An arginine, long and positively charged, sits among the leucines and glutamates of a helix in our target, the arsenate reductase ArsC from a Blastocatellia bacterium. The binder is a nanobody, numbered sequentially along its chain. All structures and effects described here are a model's predictions, plausible but untested by experiment.

Target: MMKTILFACVENACRSPMAEAWARYLGGERVSAWSAGSHPSAEVNPQARLVMRERGIELADATPKRFEALPELTWDVVVTMGCGDECPWIPARRHVAWGIPDPKGQSLEVFRQVRGEIERRARELLKTLDST

Starting nanobody: QVQLQESGGGLVQPGGSLRLSCAASGLSISEYVVSWYRQAPGKERELVATTNSDGYYPQYADSVKGRFTISRDNAKNTVSLQMNSLKPEDTAVYYCNLLYYEDEKLYDYWGQGTQVTVSS

Co-folded model of the target and the binder:
């Protein structure tokens, strides 16, 4: 019943932590959500933390991490978020690519827009997981 | 200097109510994302309630929905948390937090906390 989802990007600092948090928030106990990056940053981006806090969502991941730091899970979905060939191929039942622009270095309004697009895509993804 | 002073904690029986208050000085809370957190012994600090700087709908942790109400009074520069139908699981130190981002810097202010104990 519980579905495992991995969100992957380059730095694991903006898009993938927000996607992980949205999936966890929206999916609750139906979802085990994780994120990682091919070249992780030292910390989650402060603007990402703030805009998610505006929606009552605390980013639980204290430190961006490499794929090797992930638990050994069988993935139901791997979602790539702009890492192209830099992300390793990870076995999963489904692979999805989200074309969401990197908000790093942009205004808070751009971060809010990316937050909303990630929410929309996460909602759509979760609906497809319940189709049996 | 920025200071946040929480008050209103104490000992209460299950089913009782408490109202926490957070008074801010040295800044105006109007542009801040305002939150209440709690930390029980041996557990990580968790977000309980928040309301953003734009005054949109407050958000609550699932464990407190329907029982707790966050409010802010920008004119009095205060934040409150009304806690009803209290349970032993609500026992924790409660912290007021203000968060604001400007000029590539995150301003993150915390109060010293107030103890809430729910015990029969």
């Amino acid at each position: 019943m519980m579905k495992t989802i991995l969100f992957a990007c380059v730095e694991n600092a903006c898009r993938s932590p927000m996607a992980e948090a949205w999936a966890r928030y929206l999916g609750g106990e139906r979802v085990s959500a994780w994120s990682a990056g091919s070249h992780p940053s030292a910390e989650v981006n402060p603007q990402a933390r703030l805009v998610m806090r505006e929606r009552g969502i605390e980013l639980a991941d204290a430190t961006p991490k490499r794929f090797e730091a992930l638990p050994e899970l069988t993935w139901d979905v791997v979602v790539t978020m702009g890492c192209g060939d830099e992300c390793p191929w990870i076995p999963a039942r489904r692979h999805v690519a989200w074309g969401i622009p990197d908000p790093k270095g942009q205004s808070l309004e751009v971060f809010r827009q990316v937050r909303g697009e990630i929410e929309r895509r996460a909602r759509e993804l979760l609906k497809t997981l319940d189709s049996t | 200097q920025v200071q946040l002073q929480e008050s209103g904690g104490g000992l209460v029986q299950p089913g009782g109510s408490l109202r926490l208050s957070c008074a801010a000085s040295g800044l105006s809370i109007s542009e801040y994302v305002v939150s209440w957190y709690r930390q029980a012994p041996g557990k990580e600090r968790e977000l309980v309630a928040t309301t953003n700087s734009d005054g949109y709908y407050p958000q609550y942790a699932d464990s407190v929905k329907g029982r707790f109400t966050i409010s802010r009074d920008n004119a009095k520069n205060t934040v409150s948390l009304q806690m009803n139908s209290l349970k032993p699981e609500d026992t924790a130190v409660y912290y007021c937090n203000l968060l604001y981002y400007e000029d590539e810097k995150l301003y993150d202010y915390w109060g010293q906390g107030t103890q809430v104990t729910v015990s029969s």

Every edit is made in the nanobody and compared with the template, the best design so far. The first template has no reliable predicted position on the target, so its contacts are unknown.

## Design 1: CDR1 acid

What does E31D do, shortening a CDR1 side chain while keeping its charge? Predicted stability is essentially unchanged, and the template stays. The nanobody's placement remains uncertain.

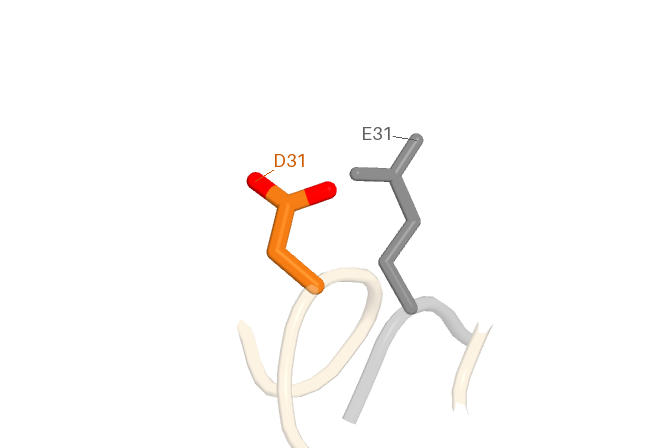
E31D has no target residue near enough to draw; close-ups show old side chains in gray, new ones in orange and target residues in blue. Here and below, any dashes link polar atoms that lie close in one sampled model; the description keeps to bonds found in a majority of the models.

## Design 2: CDR3 tyrosine

How does L99Y, an aromatic ring in place of a CDR3 leucine, fare? It is predicted to destabilize the complex. Without a dependable pose, no contact can explain why.

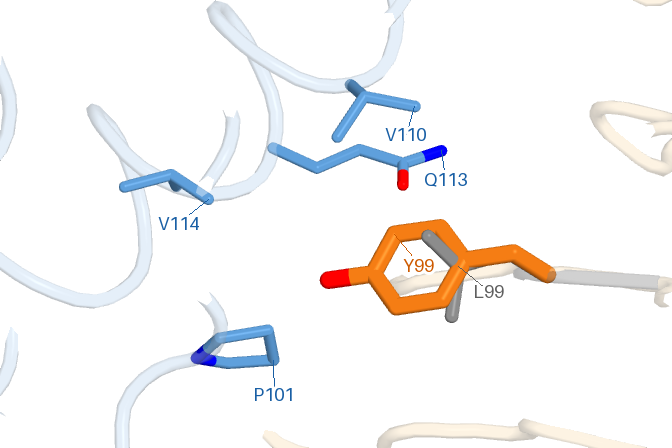
L99Y with target P101, V110, Q113 and V114, the old binder overlaid on the new pose.

## Design 3: CDR3 tryptophan

What about L99W, a larger ring at the same spot? This too is predicted to destabilize the complex, with the pose still unresolved. Both results hint that position 99 suits leucine better than aromatic bulk.

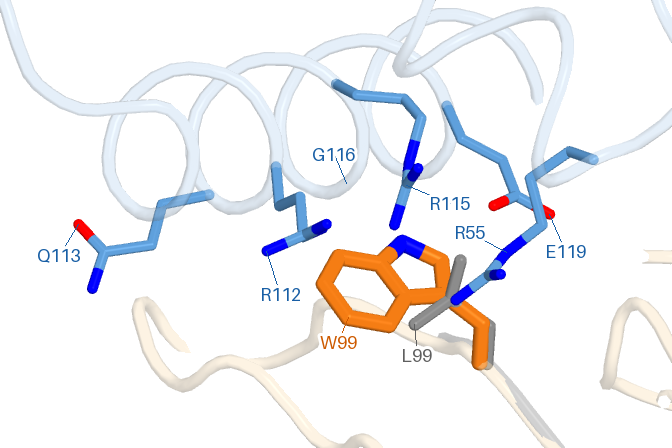
L99W with target R55, R112, Q113 and R115, the old binder overlaid on the new pose.

## Design 4: CDR3 isoleucine

What follows from Y101I, which trades a CDR3 ring and hydroxyl for a branched hydrocarbon? The model predicts a less stable complex. Tyrosine may offer something isoleucine lacks, but the uncertain placement cannot show what.

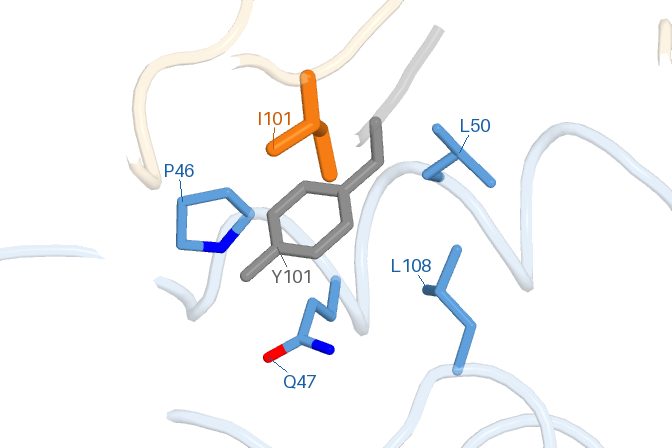
Y101I with target P46, Q47, L50 and L108.

## Design 5: CDR1 amide

How does S35N, replacing a small CDR1 hydroxyl with an amide, compare? Destabilization is predicted, and no clear pose emerges. Room at this position may be limited.

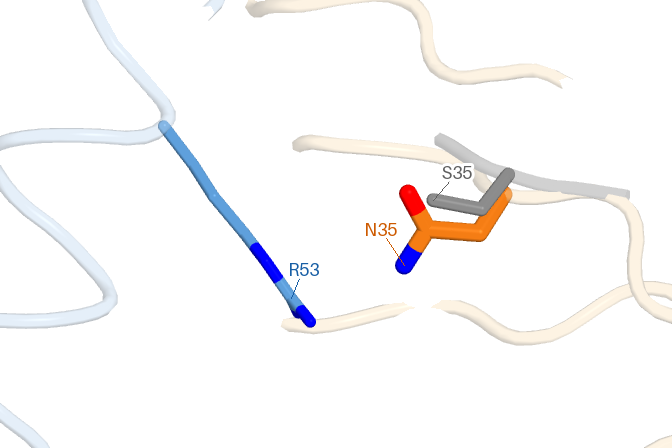
S35N with target R53, the old binder overlaid on the new pose.

## Design 6: CDR2 aspartate

What happens with Y56D, which turns a CDR2 aromatic into a small acid? The edit is predicted to stabilize the complex, and this design becomes the template. The nanobody now takes a definite position, yet D56 makes no lasting contact with the target. The benefit may be indirect, through loop shape or overall charge.

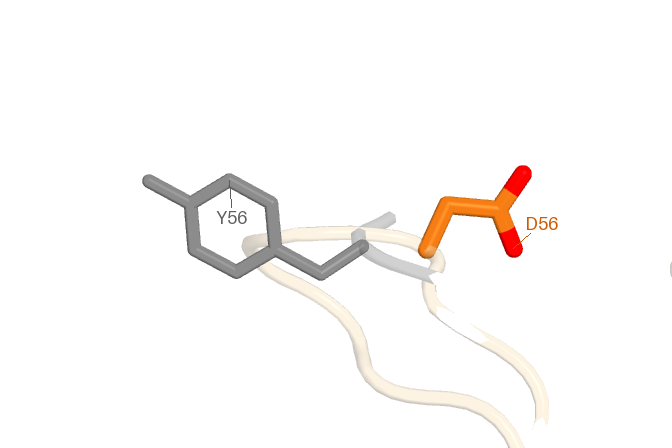
Y56D, with no target residue near enough to draw.

## Design 7: CDR2 proline

What does S53P change, given that this CDR2 serine has no steady hold on the target? It is predicted to stabilize the complex greatly and is carried forward. The nanobody's P53 has no steady contact either. Proline restricts the backbone, so it may hold CDR2 in a shape that suits the site.

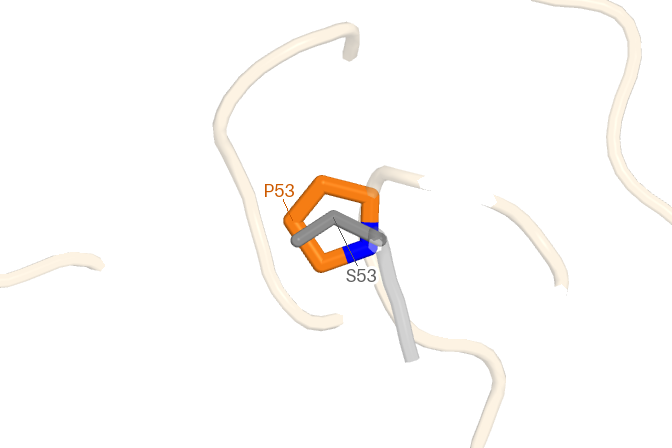
S53P, with no target residue near enough to draw.

## Design 8: CDR2 and CDR3

How do N52I/Y57D/K105R act together? In the template, N52 rests against target E54 and hydrogen-bonds to its backbone, while Y57 and K105 make no consistent contact.

The combination is predicted to stabilize the complex, so all three edits enter the template. I52 gives up the hydrogen bond but still lies against target E54, perhaps covering the hydrocarbon part of its side chain. D57 and R105 find no steady partner. No single edit can be credited.

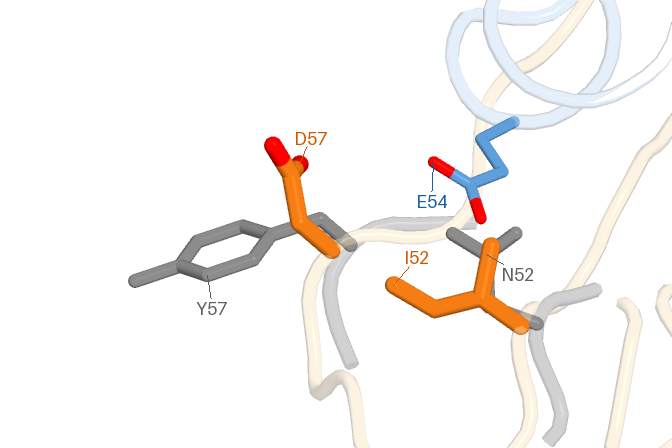
N52I and Y57D with target E54.

## Design 9: three polar residues

What comes of I52K/L99S/Y101N? I52 touches target E54, L99 lies against target L50 and R53, and Y101 meets target P46 and Q47.

The model predicts severe destabilization and can no longer place the nanobody reliably. Lysine might have paired with the target's glutamate, but the edits together remove much nonpolar surface, a likely cause that cannot be pinned on one position.

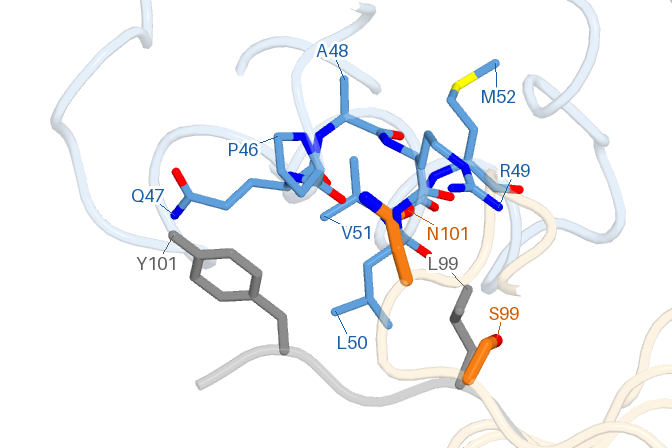
Y101N and L99S with target P46, Q47, R49 and L50, the variant overlaid on the earlier pose.

## Design 10: isoleucine at 50

What is the effect of T50I, at a CDR2 threonine that sits against target R53? It is predicted to destabilize the complex sharply.

I50 touches target E54 instead. The nanobody's S35 loses its hydrogen bond to target R53, and framework Y37 loses both its packing on that arginine and its hydrogen bond to target E58. L106 gains contact with target L50, and D108 forms a salt bridge with target R53, but these do not compensate. The larger side chain probably disturbs the arginine's fit.

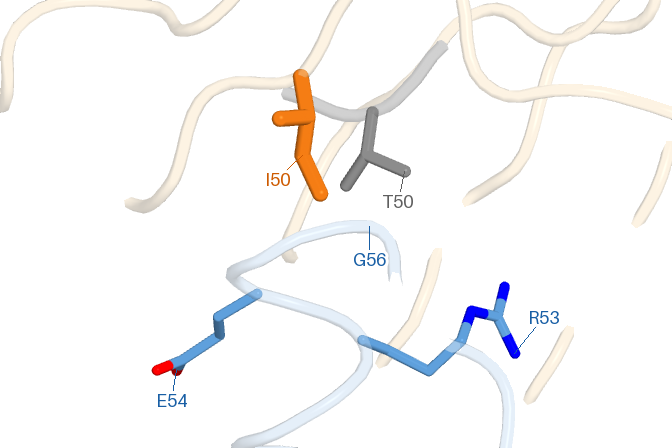
T50I with target R53, E54 and G56.

## Design 11: three larger residues

How does the interface respond to S35Q/Q59W/L99W? S35 hydrogen-bonds to target R53, Q59 lies on target R55 and G56, and L99 contacts target L50 and R53.

The predicted complex is less stable, and the pose shifts. Q35 bonds to the backbone of target R53 and E54, W59 keeps only target R55, and W99 extends to target E54. New contacts appear, including the salt bridge from D108 to target R53, but Y37 lets go of target R53 and E58. The combined bulk may push the nanobody out of register.

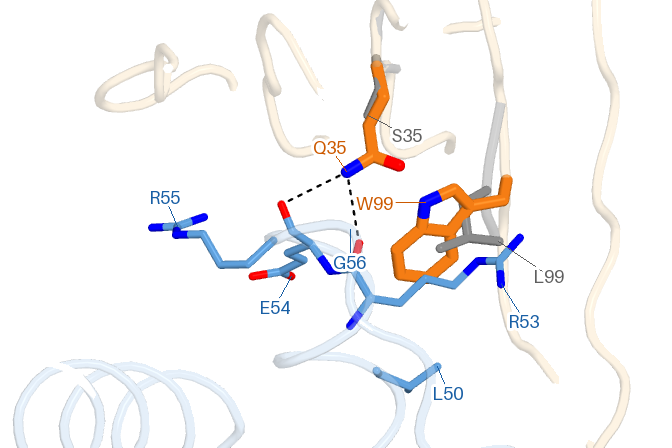
L99W and S35Q with target L50, R53, E54, R55 and G56, the old binder overlaid on the new pose.

## Design 12: two branches and a ring

Where does S35T/L99I/L106W lead? S35 bonds to target R53, L99 covers target L50 and R53, and L106 touches target P46.

These edits are predicted to destabilize the complex heavily. Yet T35 keeps the bond and adds packing, I99 keeps leucine's partners, and W106 also reaches target L50. Framework L47 does lose target I57, but the contacts hardly explain so large a drop.

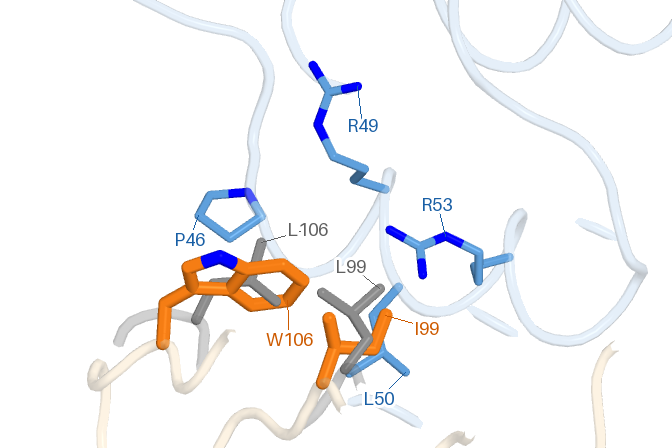
L99I and L106W with target P46, R49, L50 and R53.

## Design 13: aspartate at 101

What does Y101D do to the ring's contact with target P46 and Q47? A large destabilization is predicted.

D101 retains only target Q47. D57 gains a salt bridge with target R55 and L106 reaches target L50, without making up the loss. A broad ring probably covers the target's proline better than a short acid can, which would also fit isoleucine's earlier showing.

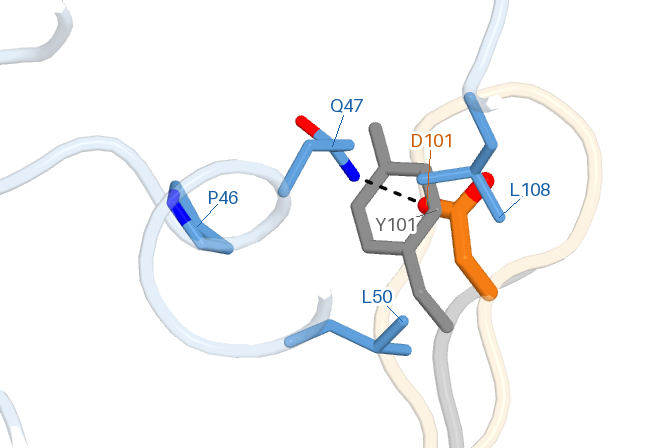
Y101D with target P46, Q47, L50 and L108.

## Design 14: two charges and a ring

How does Q59E/Y101F/L106R compare? Q59 contacts target R55 and G56, Y101 target P46 and Q47, and L106 target P46.

The complex is predicted to be far less stable, with no trustworthy pose. Arginine may suit the target's nonpolar proline poorly, but the acid at 59 or the missing hydroxyl at 101 could also be responsible.

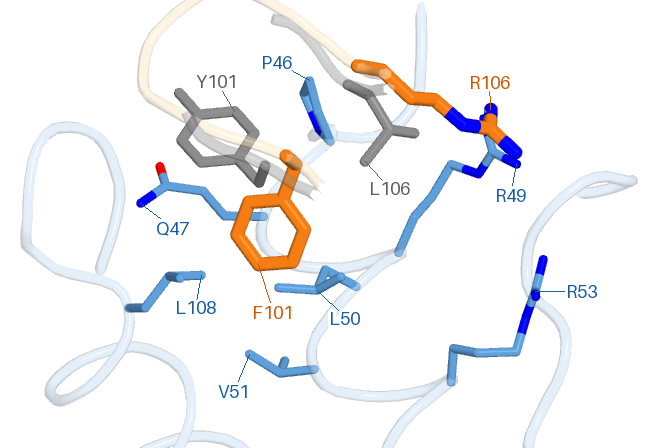
Y101F and L106R with target P46, Q47, R49, L50 and R53, the variant overlaid on the earlier pose.

## Design 15: positions 50, 99 and 101

What results from T50S/L99Q/Y101F? T50 and L99 both press on target R53, L99 also meets target L50, and Y101 rests on target P46 and Q47.

Strong destabilization is predicted, and the placement becomes uncertain. Changing both residues beside the arginine may loosen its seat. Y101F appears only alongside other edits, so the hydroxyl's own value stays unknown.

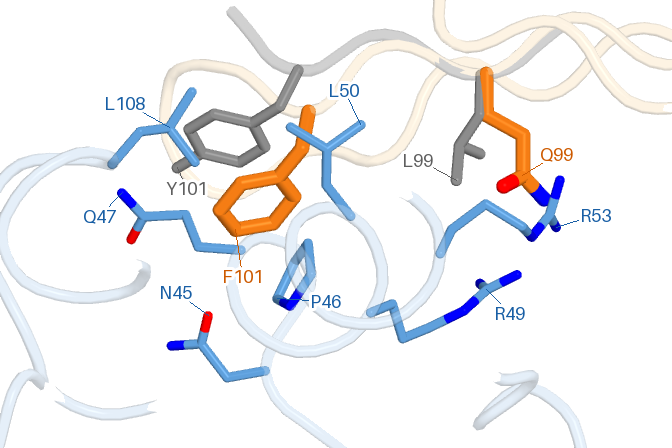
Y101F and L99Q with target P46, Q47, L50 and R53, the variant overlaid on the earlier pose.

## Design 16: serine at 50

What does T50S do alone, removing a methyl group from the residue against target R53? It is predicted to destabilize the complex, though less than the preceding combination.

S50 only grazes target R53 and G56, and S35 loses its hydrogen bond to the arginine. Since larger isoleucine also costs that bond, threonine seems the appropriate size to position it.

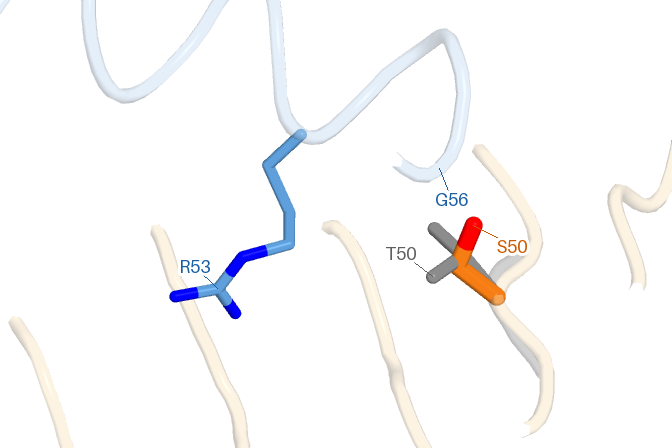
T50S with target R53 and G56.

## Design 17: tyrosine at 106

How does L106Y fare, putting a ring where leucine touches target P46? The prediction is a destabilized complex.

Y106 still touches target P46, but Y101 no longer does, and S35 loses its bond to target R53. The added bulk may displace its neighbor and unsettle the interface.

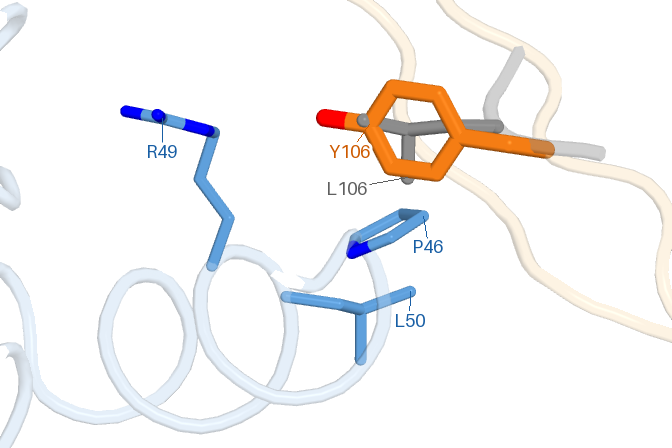
L106Y with target P46, R49 and L50.

## What the target wants

The best overall is design 8, carrying N52I/S53P/Y56D/Y57D/K105R. It is predicted to form a far more stable complex than the starting nanobody, with a confidently placed interface.

Final nanobody: QVQLQESGGGLVQPGGSLRLSCAASGLSISEYVVSWYRQAPGKERELVATTIPDGDDPQYADSVKGRFTISRDNAKNTVSLQMNSLKPEDTAVYYCNLLYYEDERLYDYWGQGTQVTVSS

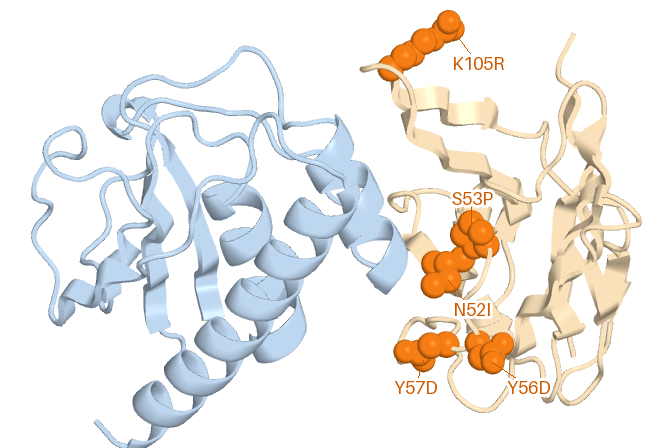
The final complex, with the target in pale blue, the binder in pale orange and side chains changed from the start as orange spheres.

The predictions favor a close fit around target R53. The nanobody's S35, Y37 and N97 hydrogen-bond to it, while Y37, L47, T50 and L99 pack against it. This suggests neutral polar groups for the arginine's charged tip and snug packing along its stem, with small serine at 35, threonine at 50 and leucine at 99, which also covers target L50.

On one side, the model favors tyrosine at 101 over target P46 and Q47, with leucine at 106 beside it. On the other, I52 meets target E54, Q59 lies on target R55 and G56, L47 touches target G56 and I57, and Y37 bonds to target E58. Proline at 53 and aspartate at 56 improve predicted stability without steady contact, perhaps by shaping CDR2.

The predictions argue against resizing position 50, adding bulk at 35, 99 or 106, and removing the ring at 101. They also discourage trading the existing fit for new salt bridges, which appear only in designs predicted to be less stable.